# Side-chain swaps in a minibinder for a YmaF family protein

The target was a YmaF family protein from Bacillota, possibly just one of its domains.

Target sequence: MDSYRGRYPYRRNHIHEYEGATTFNDGHIHRYKGYTGRPIPTGAGHVHYYRGYTTLNDRHRHEYYGYTSVPIPVPGGHIHYINGRTTYVDGHIHRYEDRVSQQIYR

Starting binder: RSELERQLEIWKEFNRLVQRAFDRLDRSGGRRDSPAFQRALRELERFIRKHPDYALVFKHRLREIKRLS

Backbone model:
């Protein structure tokens, strides 16, 4: 049986760290870095909310936020994916796609 | 095929629909009553109903889209 539900329960509260760069839009990129919130149970496992601001580039910055994917098993724990777009600022947006770190117990 | 792959595809498709909704709002100049944006919201609502395991999270995201538009 290959049911994902219940195969990756989390026993302790944890968060994940992420860092990366947006797509190139309007002649520049931004970088981003942050931590997710704590686990949010779903019927398919759990996800995390994330929210932050990009670096200040070209005299502006963007906000971004969303929910991670379900957990993806890796040796020693699990990770999640993030993807989305930033807020619309200064006439444009950027997109991002990345993975977060393994669990950080907090 | 695997259950994990299935769940990732659900999450990816939800994100595509969210980004599509924002893109349509931007193209309308921020007008929430545009037909294209309203169609995108209805697509999201239908998708959410198809995936009750994610209902709490996906509905929260939809509310954020409505507030920011």
């Amino acid at each position: 049986m290959d049911s994902y539900r219940g195969r990756y329960p989390y026993r302790r509260n944890h968060i994940h760290e992420y860092e990366g760069a947006t797509t190139f839009n309007d002649g520049h990129i931004h970088r981003y870095k942050g931590y997710t919130g704590r686990p949010i149970p779903t019927g398919a496992g759990h996800v995390h909310y994330y929210r932050g601001y990009t670096t200040l580039n070209d005299r502006h910055r963007h906000e971004y936020y969303g929910y991670t994917s379900v957990p993806i098993p890796v040796p020693g724990g699990h990770i999640h994916y993030i993807n989305g777009r930033t807020t619309y600022v200064d006439g444009h947006i950027h997109r991002y796609e990345d993975r977060v770190s393994q669990q950080i117990y907090r | 095929r695997s259950e994990l792959e299935r769940q990732l595809e659900i999450w990816k498709e939800f994100n595509r629909l969210v980004q599509r909704a924002f893109d349509r709002l931007d193209r309308s100049g921020g007008r929430r009553d545009s037909p294209a944006f309203q169609r995108a919201l209805r697509e999201l609502e239908r998708f959410i109903r198809k995936h009750p395991d994610y209902a709490l999270v996906f509905k929260h995201r939809l509310r954020e889209i409505k507030r920011l538009s």

All structures and binding effects here are computed estimates, still to be confirmed by experiment.

## Round 1: K12I and F22Q

Both swaps were in the binder's first helix, where K12 had no steady target contact and F22 rested against target R85. The pair was predicted to be favorable for binding and became the current lead.

I12 stayed off the target, Q22 still met R85, and binder R61 gained packing against target Y67. These small changes did not explain the gain, and neither swap could be credited alone.

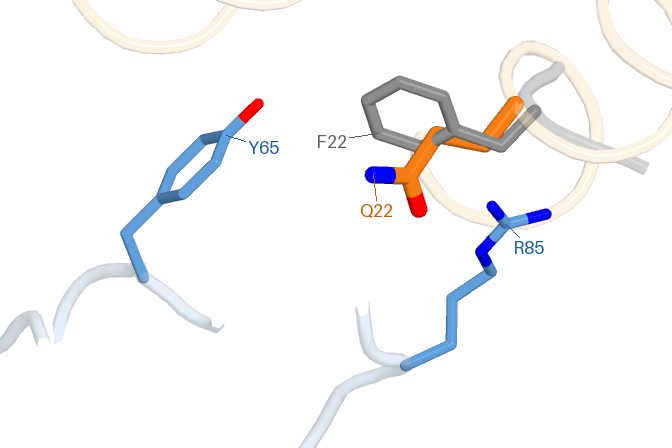
F22Q near target Y65 and R85, with the old side chain gray, the new one orange and target residues blue. Throughout, dashed lines are the polar contacts of just the one model drawn; the text counts only contacts that most of the models share.

## Round 2: V57A

Binder V57, in the third helix, packed against target V47 and Y67. With alanine there, predicted binding suffered.

A57 reached only Y67. Binder L56 picked up target I40, but binder Y54 lost target A44. A lone methyl group probably underfilled this hydrophobic patch.

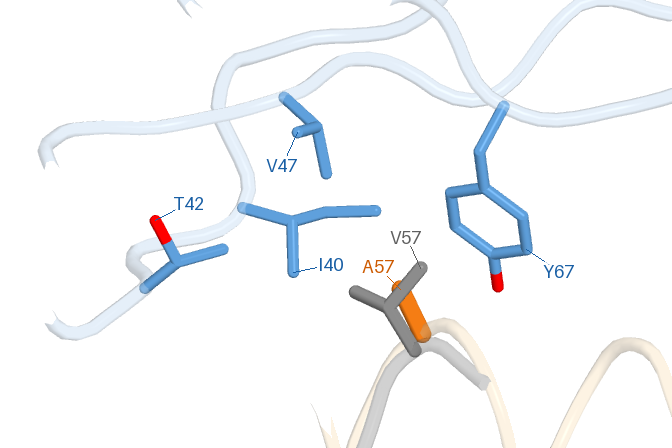
V57A with target I40, T42, V47 and Y67.

## Round 3: Q7F

In the first helix, binder Q7 lay against target A44 and V70. Under the Q7F variant, the modelled interaction was essentially unaffected, so the lead stood.

The ring kept A44 but exchanged V70 for target Y4, apparently an even trade.

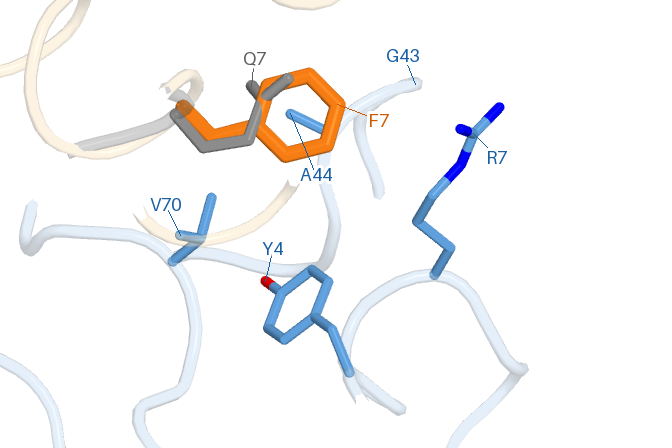
Q7F with target Y4, A44 and V70.

## Round 4: H60R

Binder H60, in the third helix, both packed against and hydrogen-bonded to target Y67. H60R was predicted to be neutral for binding and was not kept.

Arginine retained the packing without the hydrogen bond, and binder E64 lost contact with target Y49. Neither polar link seemed essential.

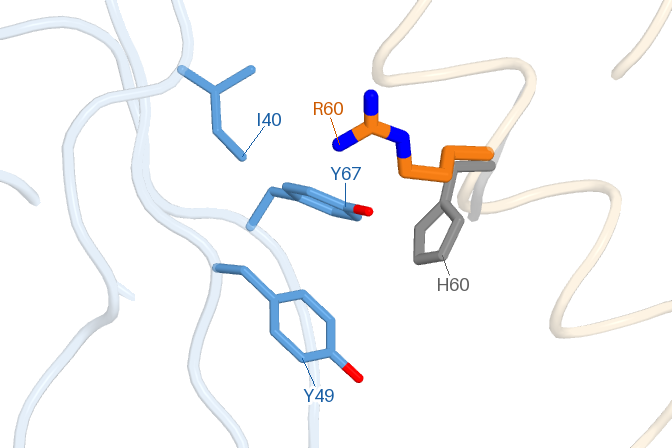
H60R with target I40, Y49 and Y67.

## Round 5: E3R

Near the start of the first helix, binder E3 only grazed target R7. When it became arginine, computed binding was unaffected, and the lead stayed.

R3 packed against R7, bringing like charges together. The repulsion may have been screened by water or offset by the packing.

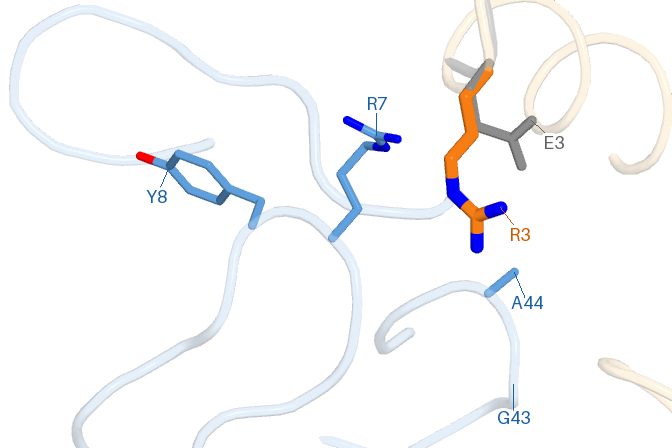
E3R with target R7 and Y8.

## Round 6: N15A and Q19K

Midway along the first helix, binder N15 brushed target N83. Binder Q19 hydrogen-bonded to target N83 and R95 and lay against G84 and R85. Under this variant, the predicted interaction was strongly disfavored.

No reliable pose emerged, so new contacts could not be read. Losing both amides while placing a positive charge near target arginines was a plausible cause, though the swaps were not separated.

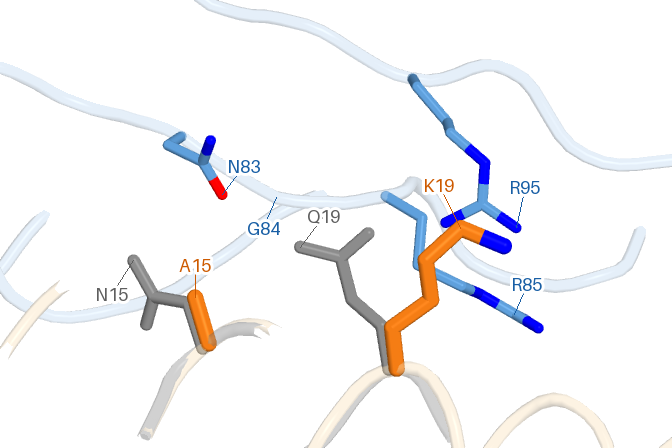
N15A and Q19K, overlaid on the earlier design's pose, with target N83, G84, R85 and R95.

## Round 7: E3L

Binder E3, with its glancing contact to target R7, now became leucine. The swap was neutral for predicted binding and was set aside.

L3 packed against R7. Negative, positive and nonpolar side chains had all fared alike, suggesting that this position contributed little.

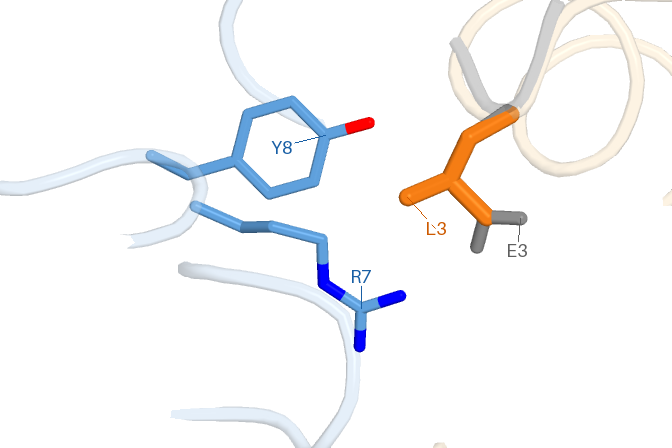
E3L with target R7 and Y8.

## Round 8: Y54F

Binder Y54, in the loop before the third helix, sat against target A44 and V70. On removal of its hydroxyl, modelled binding suffered.

F54 kept both contacts, while binder L4 lost target I72. The local contacts left the decline unexplained.

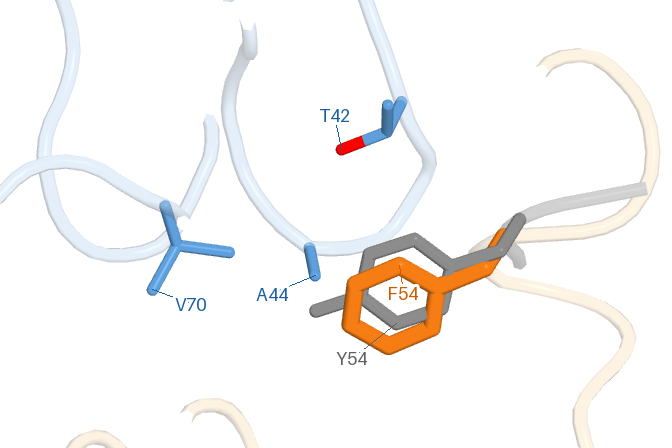
Y54F with target T42, A44 and V70.

## Round 9: E64Q

Binder E64, late in the third helix, hydrogen-bonded to target Y49 and packed against Y49 and Y65. Under the E64Q variant, the computed interaction was unaffected, and the lead was retained.

Glutamine kept the hydrogen bond and the Y65 packing, so the negative charge appeared dispensable.

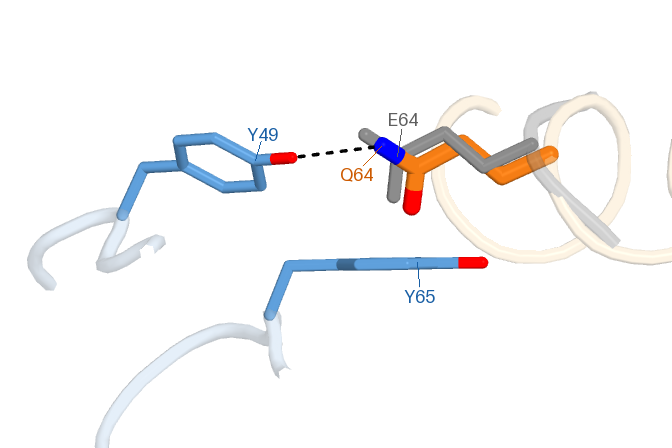
E64Q with target Y49 and Y65.

## Round 10: D23E

Binder D23, in the first helix, formed salt bridges with target R85 and R95. D23E was predicted to be neutral for binding and was not adopted.

The longer acid paired only with R95. Keeping a negative charge near these arginines may have been enough.

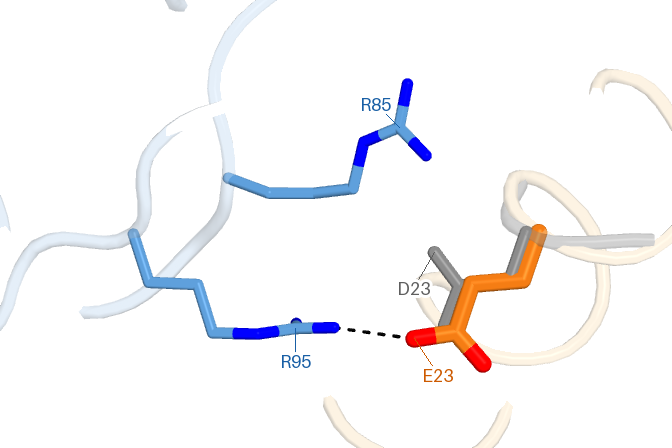
D23E with target R85 and R95.

## Round 11: L8S

Binder L8, in the first helix, packed against target Y81. With serine in its place, predicted binding suffered badly.

S8 lost Y81 and scarcely reached target I72, and binder Q7 slipped off target V70. A small polar group probably could not replace leucine's nonpolar bulk against the aromatic ring.

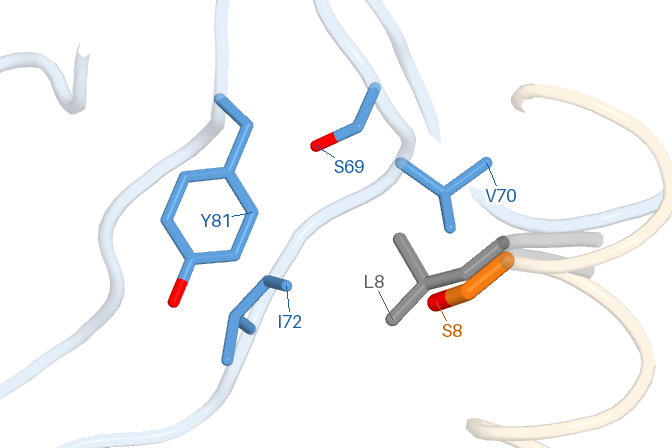
L8S with target S69, V70, I72 and Y81.

## Round 12: R61F

Binder R61, in the third helix, hydrogen-bonded to the backbone of target Y65 and lay along Y65, G66 and Y67. Under the R61F variant, the predicted interaction was strongly favored. It became the current lead, carrying I12 and Q22 with it.

F61 packed against Y67 and hydrogen-bonded to it through its own backbone. The pose also shifted: binder F14 joined the packing on Y67, and binder N15 bonded to the backbone of target N83. Some contacts went, including the salt bridge from binder D23 to target R95. An aromatic cluster around Y67 probably seated the helices better than the flexible, charged arginine had.

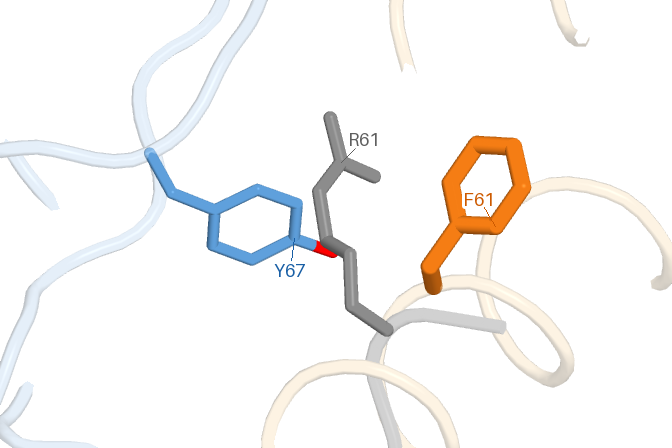
R61F with target Y67, the old binder overlaid on the new pose.

## Round 13: W11N and Q19F

Binder W11, in the first helix, hydrogen-bonded to the backbone of target Y67 and T68 and covered T68, S69, Y81, I82 and N83. Binder Q19 now bonded to target Y96 and the backbone of Y65, N83 and R85. The pair was predicted to be unfavorable for binding.

N11 kept only the T68 bond and S69 packing. F19 lay on target N83, G84 and R85 without hydrogen bonds, and binder L8 lost target Y81. Losing tryptophan's broad surface was a likely cost, though neither swap was tested alone.

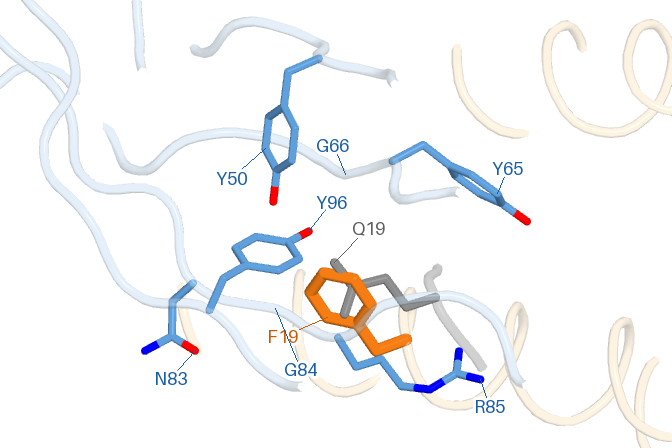
Q19F with target Y65, N83, G84, R85 and Y96.

## Round 14: L4F and N15W

In the first helix, binder L4 packed against target Y4 and I72. Binder N15 hydrogen-bonded to target Y50 and the backbone of Y67 and N83. With both enlarged, computed binding suffered severely.

The complex could not be placed with confidence. Tryptophan may have been too bulky for asparagine's polar niche. Round 6 had also replaced N15, but each time a second swap could have been responsible.

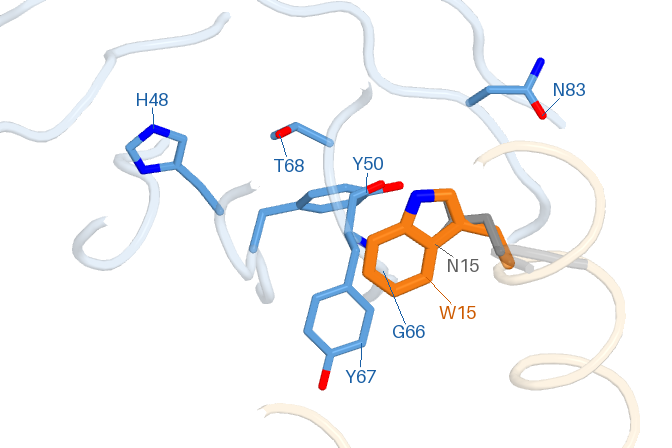
N15W, overlaid on the earlier design's pose, with target Y50, G66, Y67 and N83.

## Round 15: V18S and Q19F

Binder V18, in the first helix, touched target Y67, while binder Q19 made the hydrogen bonds described in round 13. Under this variant, the modelled interaction was unaffected, so the lead held.

S18 had no steady contact, and F19 packed against target G84 and R85. Q19's bonds thus seemed replaceable, pointing to W11N as the likelier problem in round 13.

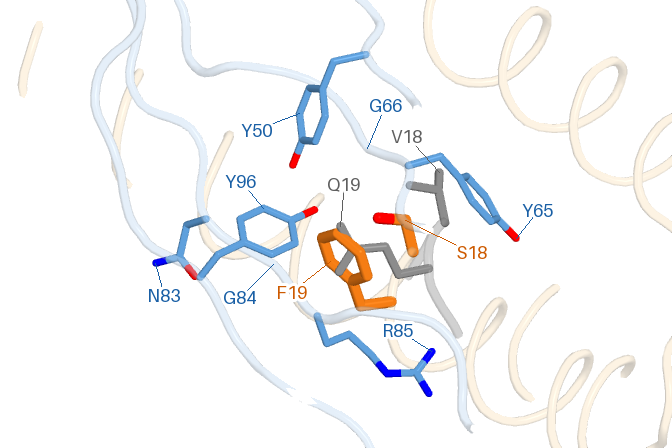
Q19F and V18S with target Y65, N83, G84 and R85.

## Round 16: D53L and E64Q

Binder D53, in the loop, touched target G43, and binder E64 rested on target Y49. The pair was neutral for predicted binding and was not carried forward.

L53 added target T42 and Q64 kept Y49, while binder W11 lost target Y81. Neither acid appeared necessary.

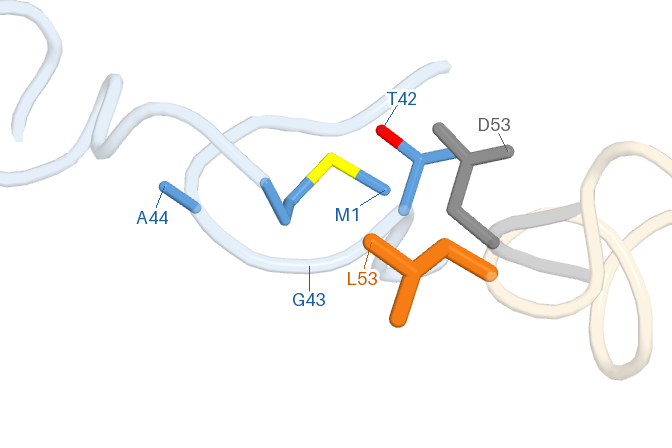
D53L with target T42, G43 and A44.

## Round 17: S2T and Q22M

Binder S2, just before the first helix, hydrogen-bonded to target D2, and binder Q22 now lay against target Y65. After both swaps, computed binding was unaffected, leaving the lead in place.

T2 made no lasting contact, while M22 kept Y65. The bond at the chain's end probably mattered little.

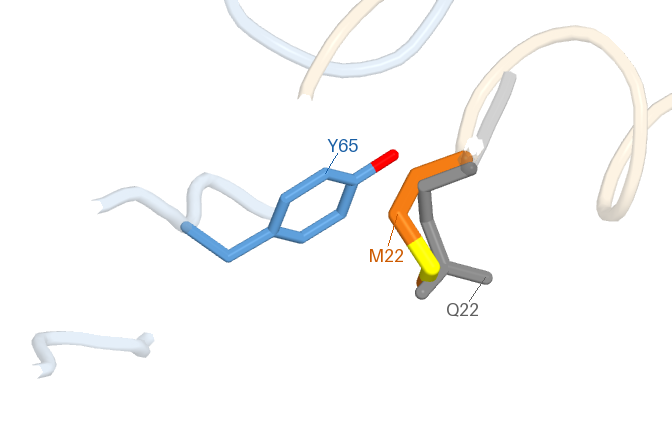
Q22M with target Y65.

## Round 18: Q7Y

Binder Q7 now packed against target Y4, A44 and V70. Under the Q7Y variant, the predicted interaction was unaffected, and glutamine stayed.

Tyrosine gave up V70 but packed against and hydrogen-bonded to target R5. As in round 3, a ring seemed only to trade contacts.

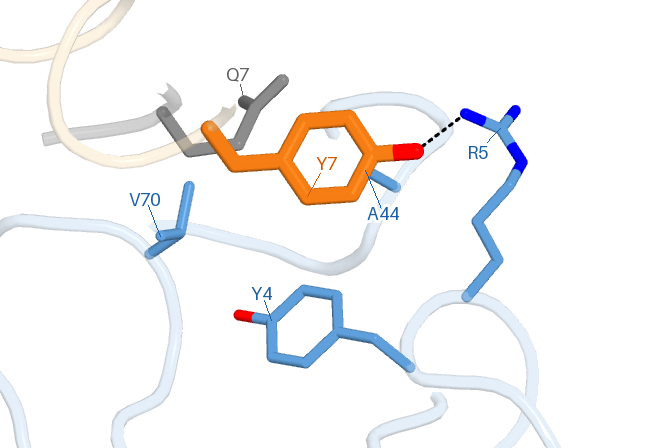
Q7Y with target Y4, R5, A44 and V70.

## Round 19: E64N

Binder E64, resting on target Y49, was shortened to asparagine. E64N was predicted to be neutral for binding and was not kept.

N64 had no steady target contact, suggesting that even the Y49 packing was expendable.

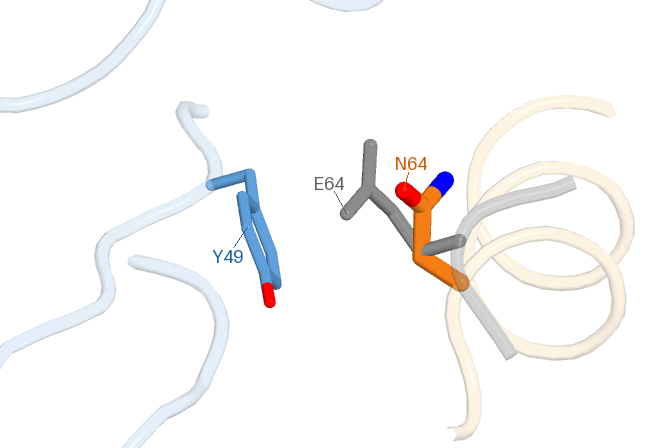
E64N with target Y49.

## The final design

The best design came from round 12 and combined K12I, F22Q and R61F. Its interface was modelled with confidence, and it was predicted to bind far better than the start.

Final binder: RSELERQLEIWIEFNRLVQRAQDRLDRSGGRRDSPAFQRALRELERFIRKHPDYALVFKHFLREIKRLS

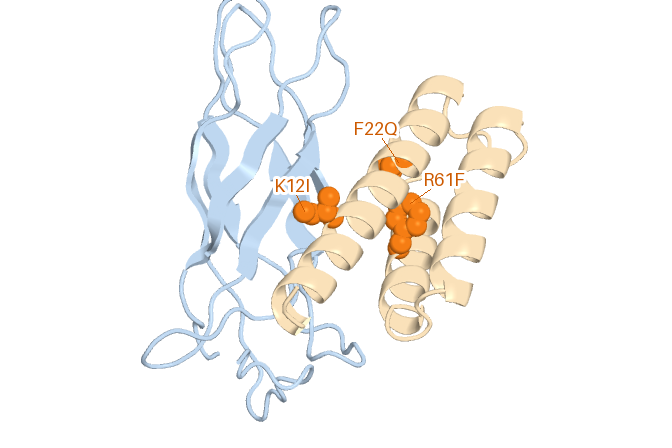
The final complex, with the target pale blue, the binder pale orange and side chains that differ from the start as orange spheres.

## What this target wants

The predictions favored nonpolar packing against the target's tyrosine-rich strands. The clearest gain came from phenylalanine at binder position 61, which joined binder F14 and V57 around target Y67. They also favored leucine at 8 against target Y81, valine at 57 against target V47 and, for unclear reasons, tyrosine at 54.

Paired swaps gave less certain support for tryptophan at 11, spanning target T68, S69 and Y81 to N83, and for asparagine at 15, whose small amide bonded to the target's backbone.

Binder positions 3, 7, 23, 60 and 64 tolerated the swaps tried, as did 2, 18, 22 and 53 within pairs, but new contacts there brought no predicted gain. The models argued against shrinking L8 or V57 and against replacing W11 or N15. Lysine at 19, beside the target's arginines, and phenylalanine at 4 remained suspect, although neither was tested alone.